# Editing a minibinder against ClpS

The target is the ATP-dependent Clp protease adapter protein ClpS from Rhodobacterales.

Target sequence: MALPLGNTRSMLSNVTLMADRKDNDDNDVGVALDVKPKTKRPPLYKVMILNDDFTPMEFVVMVLERFFGMSHAQSFELMLTVHKKGLAVVGVYSHEIAETKVAQVMDFAQRHQHPLQCTMEKE

Starting minibinder: SIEEKIEELKILRVEEHKKGKPIELTIMYLKRDLEKEENSKKPDKKEIKRLKKEIKSKEEKYRLNQKKIEKLEGKIKYLESLLS

Co-folded model of the target and the binder:
Amino acid sequence: MALPLGNTRSMLSNVTLMADRKDNDDNDVGVALDVKPKTKRPPLYKVMILNDDFTPMEFVVMVLERFFGMSHAQSFELMLTVHKKGLAVVGVYSHEIAETKVAQVMDFAQRHQHPLQCTMEKE
Amino acid sequence: SIEEKIEELKILRVEEHKKGKPIELTIMYLKRDLEKEENSKKPDKKEIKRLKKEIKSKEEKYRLNQKKIEKLEGKIKYLESLLS
Repeated sequence: MALPLGNTRSMLSNVTLMADRKDNDDNDVGVALDVKPKTKRPPLYKVMILNDDFTPMEFVVMVLERFFGMSHAQSFELMLTVHKKGLAVVGVYSHEIAETKVAQVMDFAQRHQHPLQCTMEKE
Repeated sequence: SIEEKIEELKILRVEEHKKGKPIELTIMYLKRDLEKEENSKKPDKKEIKRLKKEIKSKEEKYRLNQKKIEKLEGKIKYLESLLS
């Protein structure tokens, strides 16, 4: 049984290092702060599927097709990556969407009695 | 002890799952190759026949592997019931 190596939170993102666009709204003075809000990109999260010795490979293909919208060919190749490398990133989403995908996959696997692990980490 | 036998059977179950993974993968590659040949512009009937025969052979080996796993799981479940 492959334990999920878990949450590798190697991340981080983001933040502020983004180059700010030059702001054209240099205000008039003395009255308002010259703060053109720089739209910061919300953090994104990688969703990953982990390998194990028990989940059938066809089940992994089905998960990729159903929950991640992959073609059969894409799903097969990503399943092979999971098998060979131990895990694969299957999509990158906003926090809320990533949580939903992880929950859907974990729930689906549990209902089919497979120990497949799906996790997310900040990109 | 019953607990020791359960652990031995669990180890054998893991080993049998590991033996099945290469067979499962081979079947998936063969099925992909078969689909590719069947959908090609000039399908090679001899190759299709060869692939179907090989898939059937590998599927039988996989079936036996899965049956052995099922047997191990049954023995584990029975022995665990004796401990409760």

Every structure and binding outcome here comes from prediction, and nothing has been measured.

## 1. Leu25 to Arg

Changing the binder's Leu25 to Arg gives a mutant that badly underperforms the starting design, our first parent, in silico. Leu25, on the first helix, packs against the target's Met57. With arginine there, the complex has no reliable predicted pose, plausibly because a charged group is costly to bury against methionine.

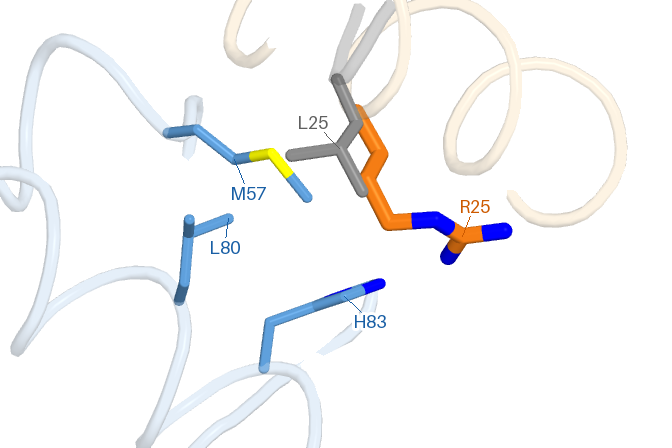
Leu25 to Arg beside the target's Met57, Leu80 and His83, with the old side chain gray, the new one orange and target residues blue. Throughout, dashed lines are the polar contacts of just the one model drawn; the description keeps to bonds found in a majority of the models.

## 2. Glu24 to Lys

With binder Glu24 changed to Lys, the mutant falls far behind the parent in silico. The glutamate lies against the target's Pro56 and Met57 and hydrogen-bonds to the Met57 backbone. Lysine cannot accept a hydrogen bond from a backbone amide, which may be why the docking becomes uncertain.

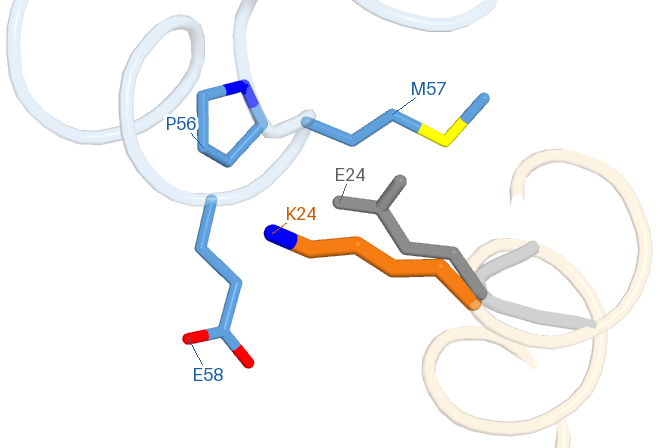
Glu24 to Lys, overlaid on the parent's pose, near target Pro56, Met57 and Glu58.

## 3. His17 to Trp

The binder's His17 to Trp edit underperforms by a wide margin in silico. Histidine rests on Phe54 in a target loop, whereas the mutant finds no dependable placement. Tryptophan can also pack on aromatic rings, but it may be too bulky here.

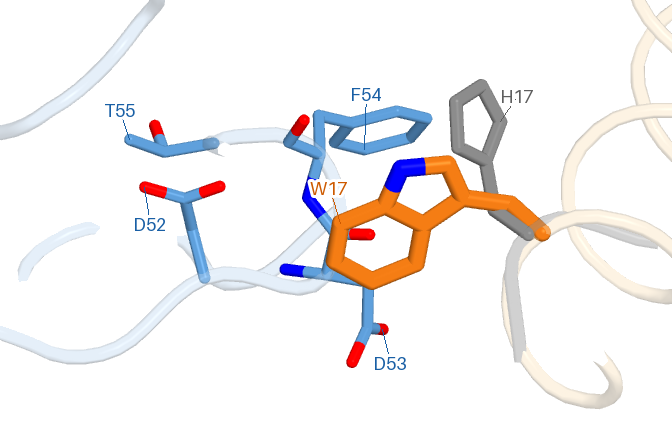
His17 to Trp, superimposed on the parent's pose, with target Asp52, Asp53, Phe54 and Thr55.

## 4. Met28 to Val

Editing binder Met28 to Val leaves the mutant underperforming in silico. Methionine reaches across the target's helical residues Met57, Glu58 and Phe76. Short, branched valine probably cannot span that surface, and the predicted arrangement becomes unreliable.

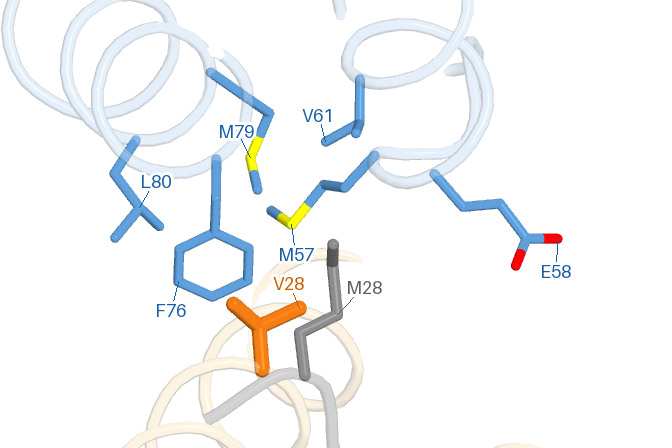
Met28 to Val among target Met57, Glu58, Val61, Phe76, Met79 and Leu80.

## 5. Glu24 to Asp

Binder Glu24 to Asp fares much worse than the parent in silico. The charge is preserved, yet the chains have no convincing fit. Aspartate is one carbon shorter, so reaching the target's Met57 backbone while covering its Pro56 likely takes glutamate's full length.

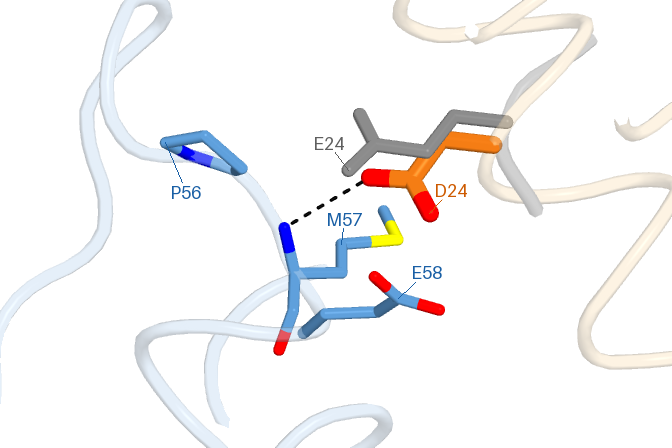
Glu24 to Asp next to target Pro56, Met57 and Glu58.

## 6. Lys21 to Phe

Changing binder Lys21 to Phe produces a mutant that heavily underperforms in silico. Lysine lies along the target's Asp53 and hydrogen-bonds to the backbone of its Thr55. Phenylalanine has no side-chain donor and seems ill suited to this acidic loop, and the mutant's position is left unresolved.

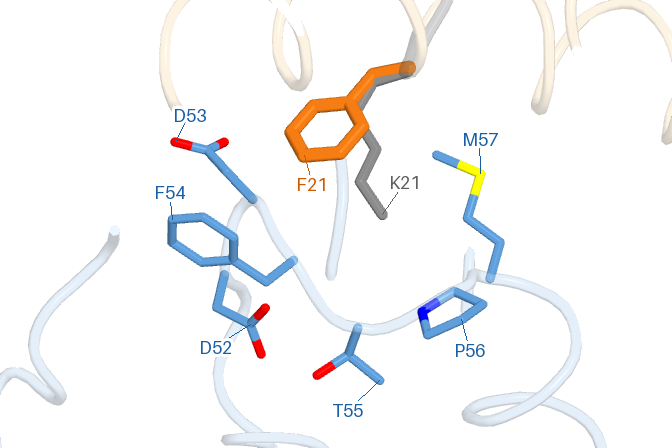
Lys21 to Phe, laid over the parent's pose, beside the target stretch from Asp52 to Met57.

## 7. Arg32 to Gln

The parent outperforms the binder's Arg32 to Gln mutant in silico. Arginine packs on the target's Phe76 and forms a salt bridge with its Glu77. Glutamine is shorter and neutral, so it cannot make that bridge, which could explain the lack of a trustworthy pose.

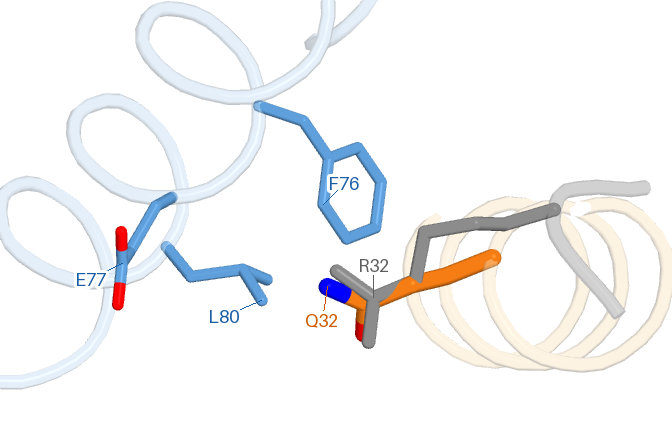
Arg32 to Gln near target Phe76, Glu77 and Leu80.

## 8. Tyr29 to Met

With binder Tyr29 changed to Met, the mutant outperforms the parent in silico and takes its place. Tyrosine touches the target's Phe76 and Leu80, while methionine keeps only Phe76.

Elsewhere, binder Val14 now meets target Phe54, binder Lys21 meets target Met57, and binder Glu24 adds a hydrogen bond to the target's Glu58 backbone. A slimmer side chain may let the whole helix settle more comfortably.

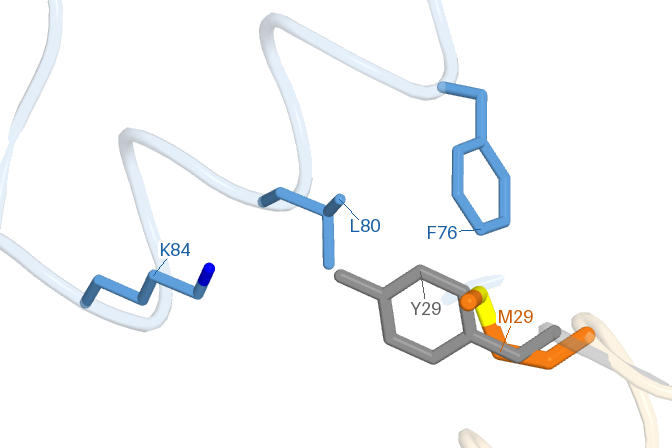
Tyr29 to Met alongside target Phe76, Leu80 and Lys84.

## 9. Glu24 to Ser

On the new parent, binder Glu24 to Ser underperforms severely in silico. Glutamate here hydrogen-bonds to the backbone of both Met57 and Glu58 in the target. Serine can form hydrogen bonds but is probably too short to make these, and no clear docking emerges.

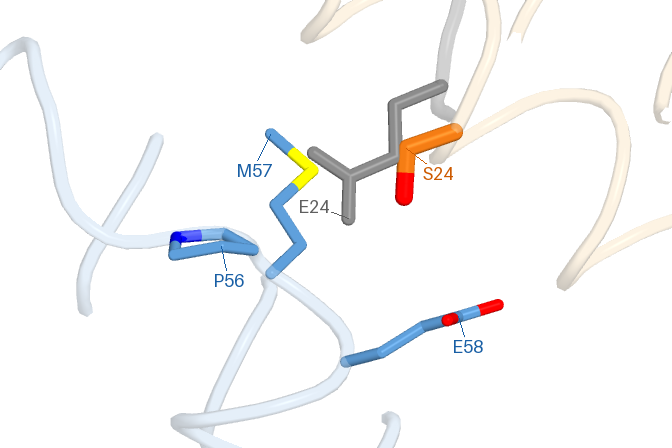
Glu24 to Ser facing target Pro56, Met57 and Glu58.

## 10. Arg32 to Lys

Binder Arg32 to Lys trails the parent by a long way in silico. Like arginine, lysine packs on the target's Phe76 and forms a salt bridge with its Glu77, so the contacts do not explain the drop. Arginine's broad, flat guanidinium group may offer something that charge alone does not.

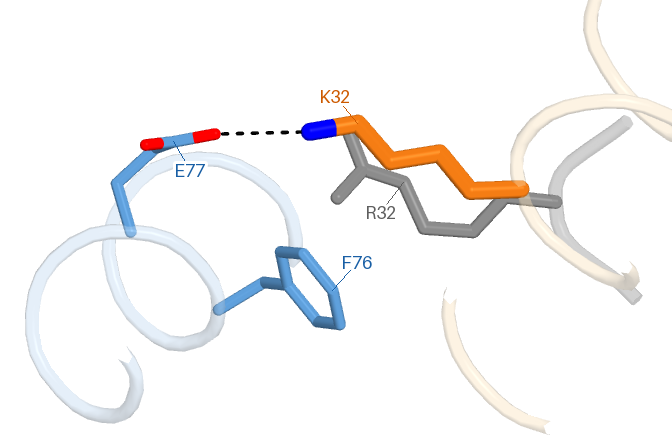
Arg32 to Lys with target Phe76 and Glu77.

## 11. Leu25 to Ile

Changing binder Leu25 to Ile makes the mutant underperform sharply in silico. In this parent, leucine touches the target's Met57 and Leu80. Isoleucine keeps both and adds the target's Met79 and His83.

However, binder Val14 loses target Phe54, and binder Arg32 loses its salt bridge to target Glu77. Branching nearer the backbone may shift the helix, trading contacts at the ends of the interface for local ones.

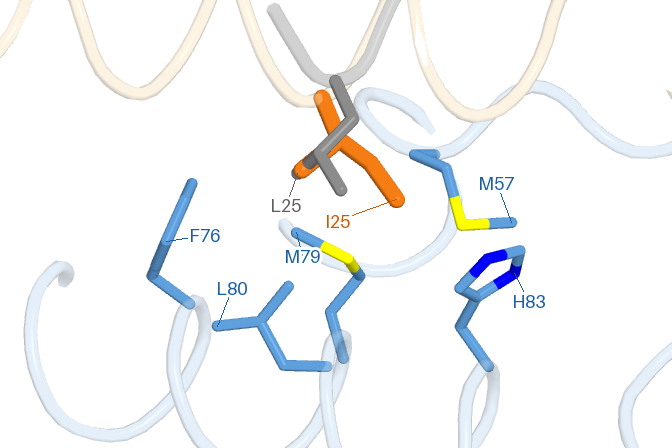
Leu25 to Ile amid target Met57, Phe76, Met79, Leu80 and His83.

## 12. Gly74 to Ala

The binder's Gly74 to Ala mutant outperforms in silico, and the edit is carried forward. This position is on the second helix, and neither residue makes lasting contact with ClpS. Alanine favors helices much more than glycine does, so the benefit may come from a steadier binder fold.

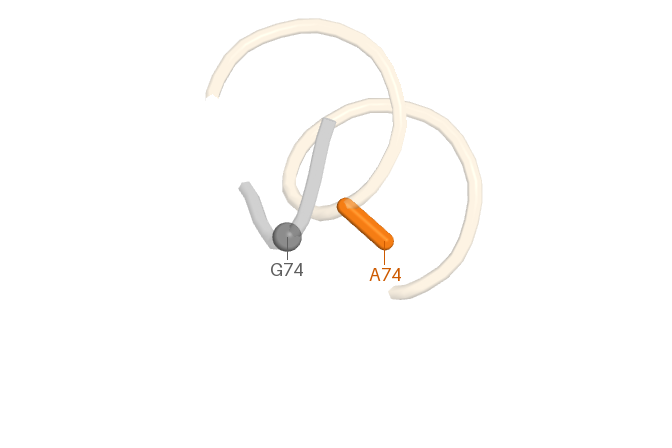
Gly74 to Ala, with no target residue near enough to draw.

## 13. Leu25 to Ser

With binder Leu25 changed to Ser, the mutant does far worse than its parent in silico. Small, polar serine presumably cannot replace leucine's packing on the target's Met57 and Leu80, and the prediction settles on no firm pose. Together with arginine and isoleucine, this suggests that both hydrophobicity and shape matter here.

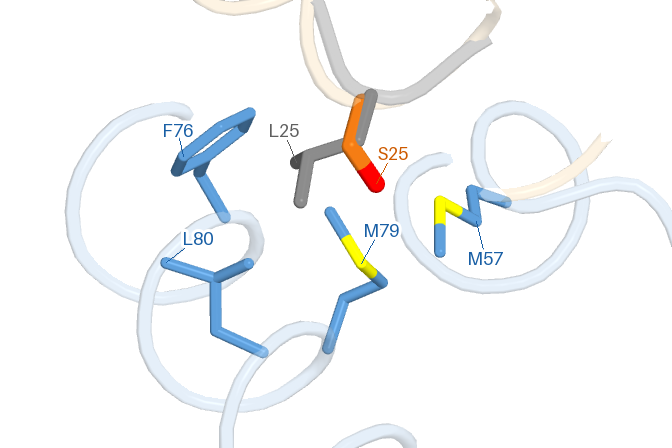
Leu25 to Ser, overlaid on the parent's pose, near target Met57, Phe76, Met79 and Leu80.

## 14. His17 to Asn, Lys18 to Asn and Arg32 to Phe

Combining the binder edits His17 to Asn, Lys18 to Asn and Arg32 to Phe yields a mutant that greatly underperforms in silico. The original residues meet the target's Phe54, Asp53 and Phe76/Glu77, respectively, while the mutant cannot be placed reliably. Removing positive charges beside acidic partners may hurt, but no single edit can be blamed.

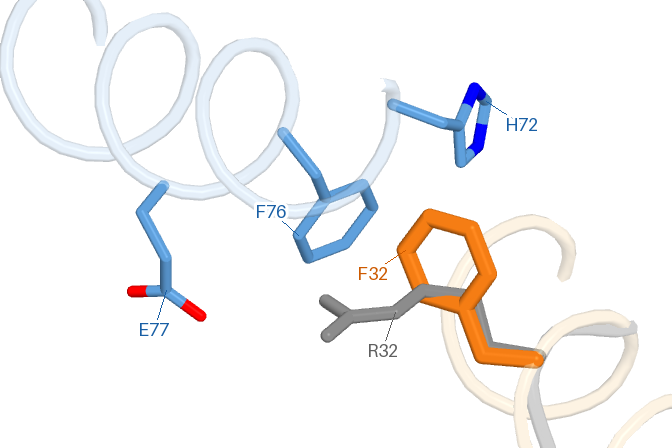
Arg32 to Phe, superimposed on the parent's pose, with target His72, Phe76 and Glu77.

## 15. Arg13 to Tyr, Met29 to Leu and Lys58 to Ala

Together, the binder edits Arg13 to Tyr, Met29 to Leu and Lys58 to Ala outperform in silico, and all pass into the new parent. Tyr13 just grazes the target's Phe54, where arginine had no stable contact. Leu29 packs on target Phe76 as methionine did. Binder position 58, on the second helix, has no persistent target contact before or after.

Meanwhile, binder Lys21 loses target Met57, binder Leu25 loses target Leu80, and binder Glu24 gives up its bond to the target's Glu58 backbone. The contacts leave the improvement unexplained, and the credit cannot be divided among the edits.

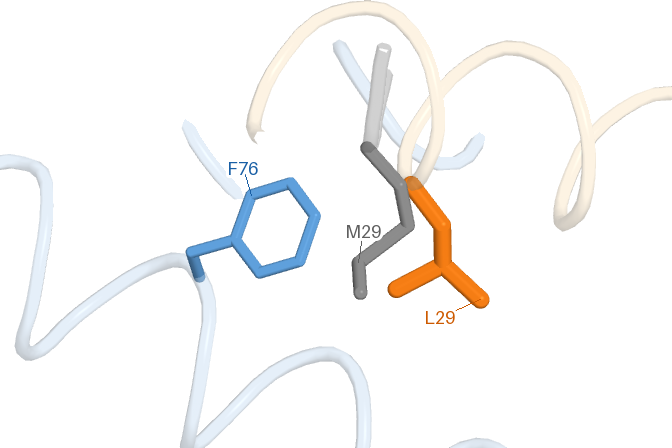
Met29 to Leu against target Phe76.

## 16. His17 to Tyr, Met28 to Phe and Leu29 to Gly

A mutant with binder His17 to Tyr, Met28 to Phe and Leu29 to Gly lags far behind the parent in silico. No credible pose remains. Larger rings might crowd the target's Phe54 loop and its Met57/Phe76 surface, while glycine removes a side chain from target Phe76 and may loosen the helix. These effects cannot be separated.

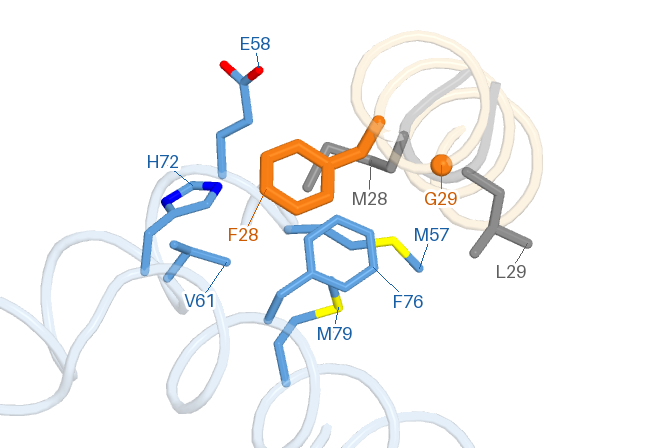
Met28 to Phe and Leu29 to Gly, laid over the parent's pose, with target Met57, Glu58, Val61, His72, Phe76 and Met79.

## 17. Val14 to Ser, Glu24 to Met and Leu25 to Val

Editing binder Val14 to Ser, Glu24 to Met and Leu25 to Val makes the mutant underperform drastically in silico. The edits remove a nonpolar partner for the target's Phe54, the carboxylate facing its Met57 backbone, and some of the bulk against that methionine. Any of these could contribute to the uncertain docking.

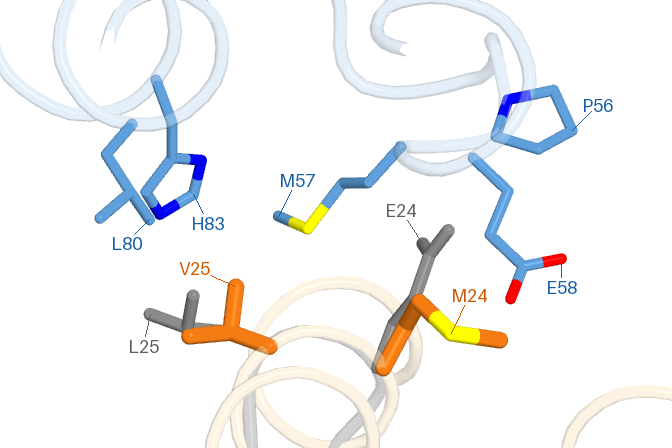
Glu24 to Met and Leu25 to Val, overlaid on the parent's pose, near target Pro56, Met57, Glu58, Leu80 and His83.

## 18. Met28 to Arg

In silico, the parent far outperforms the binder's Met28 to Arg mutant. Arginine is long and might pair with the target's Glu58, but it would also bring charge between target Met57 and Phe76. The predicted complex is poorly defined. Taken with valine, this suggests a need for both reach and nonpolar character.

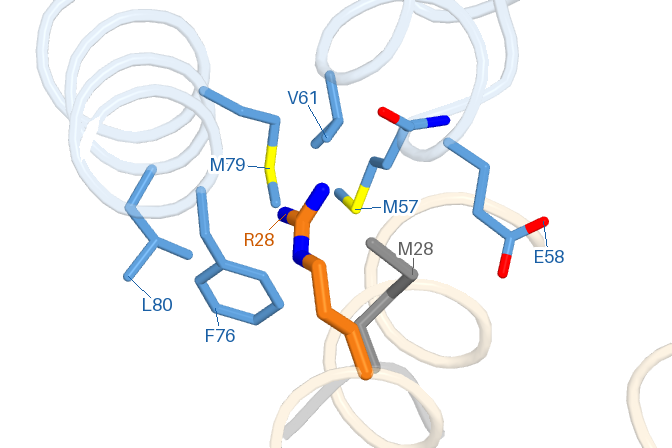
Met28 to Arg, superimposed on the parent's pose, among target Met57, Glu58, Val61, Phe76, Met79 and Leu80.

## 19. Lys21 to Glu, Glu24 to Val and Leu25 to Ile

The binder edits Lys21 to Glu, Glu24 to Val and Leu25 to Ile together underperform by a large margin in silico, with no secure placement on ClpS. Glu21 would put negative charge beside the target's Asp53, and Val24's side chain cannot hydrogen-bond to the target's Met57 backbone. Ile25 was unfavorable alone in an earlier parent, though its share here is unknown.

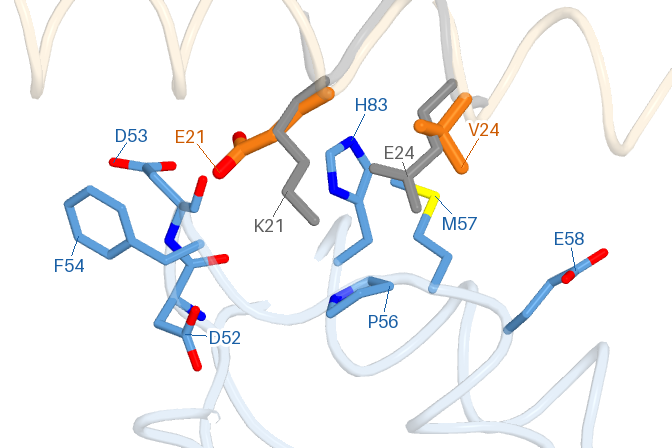
Lys21 to Glu and Glu24 to Val, laid over the parent's pose, with target Asp52, Asp53, Phe54, Pro56, Met57, Glu58 and His83.

## The resulting design

Mutant 15 is the best overall, far outperforming the starting design in silico with a confidently predicted interface. It differs from the start by Arg13 to Tyr, Tyr29 to Leu, Lys58 to Ala and Gly74 to Ala.

Final sequence: SIEEKIEELKILYVEEHKKGKPIELTIMLLKRDLEKEENSKKPDKKEIKRLKKEIKSAEEKYRLNQKKIEKLEAKIKYLESLLS

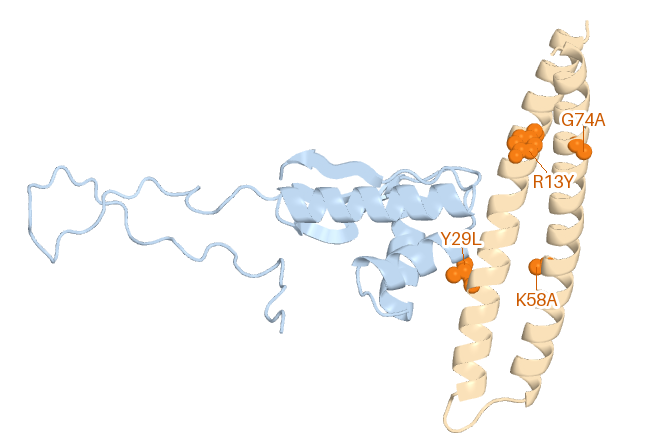
The final complex, with the target pale blue, the binder pale orange and side chains that differ from the start as orange spheres.

## What ClpS wants from a binder

The predictions favor one helix running from the target's Asp53/Phe54 loop to its Phe76 and Glu77. At the loop, binder Val14 and His17 pack on target Phe54, and binder Lys18 and Lys21 lie against target Asp53, with Lys21 also bonding to the target's Thr55 backbone. Val14 and Lys18 were only edited in combinations, so their requirements are less certain.

In the middle, the binder needs glutamate's reach and hydrogen bonding at 24, leucine's shape at 25 and a long, flexible, nonpolar methionine at 28, all gathered around the target's Met57. Beside target Phe76, binder position 29 favors methionine over tyrosine and also accommodates leucine. Arginine is preferred at binder position 32, facing target Glu77. Away from the interface, alanine beats glycine at binder position 74.

The predictions argue against positive charge or shorter side chains at binder positions 24, 25 and 28, and against tryptophan at 17 or phenylalanine at 21. Even the seemingly mild edits Glu24 to Asp, Leu25 to Ile and Arg32 to Lys carry a large predicted cost.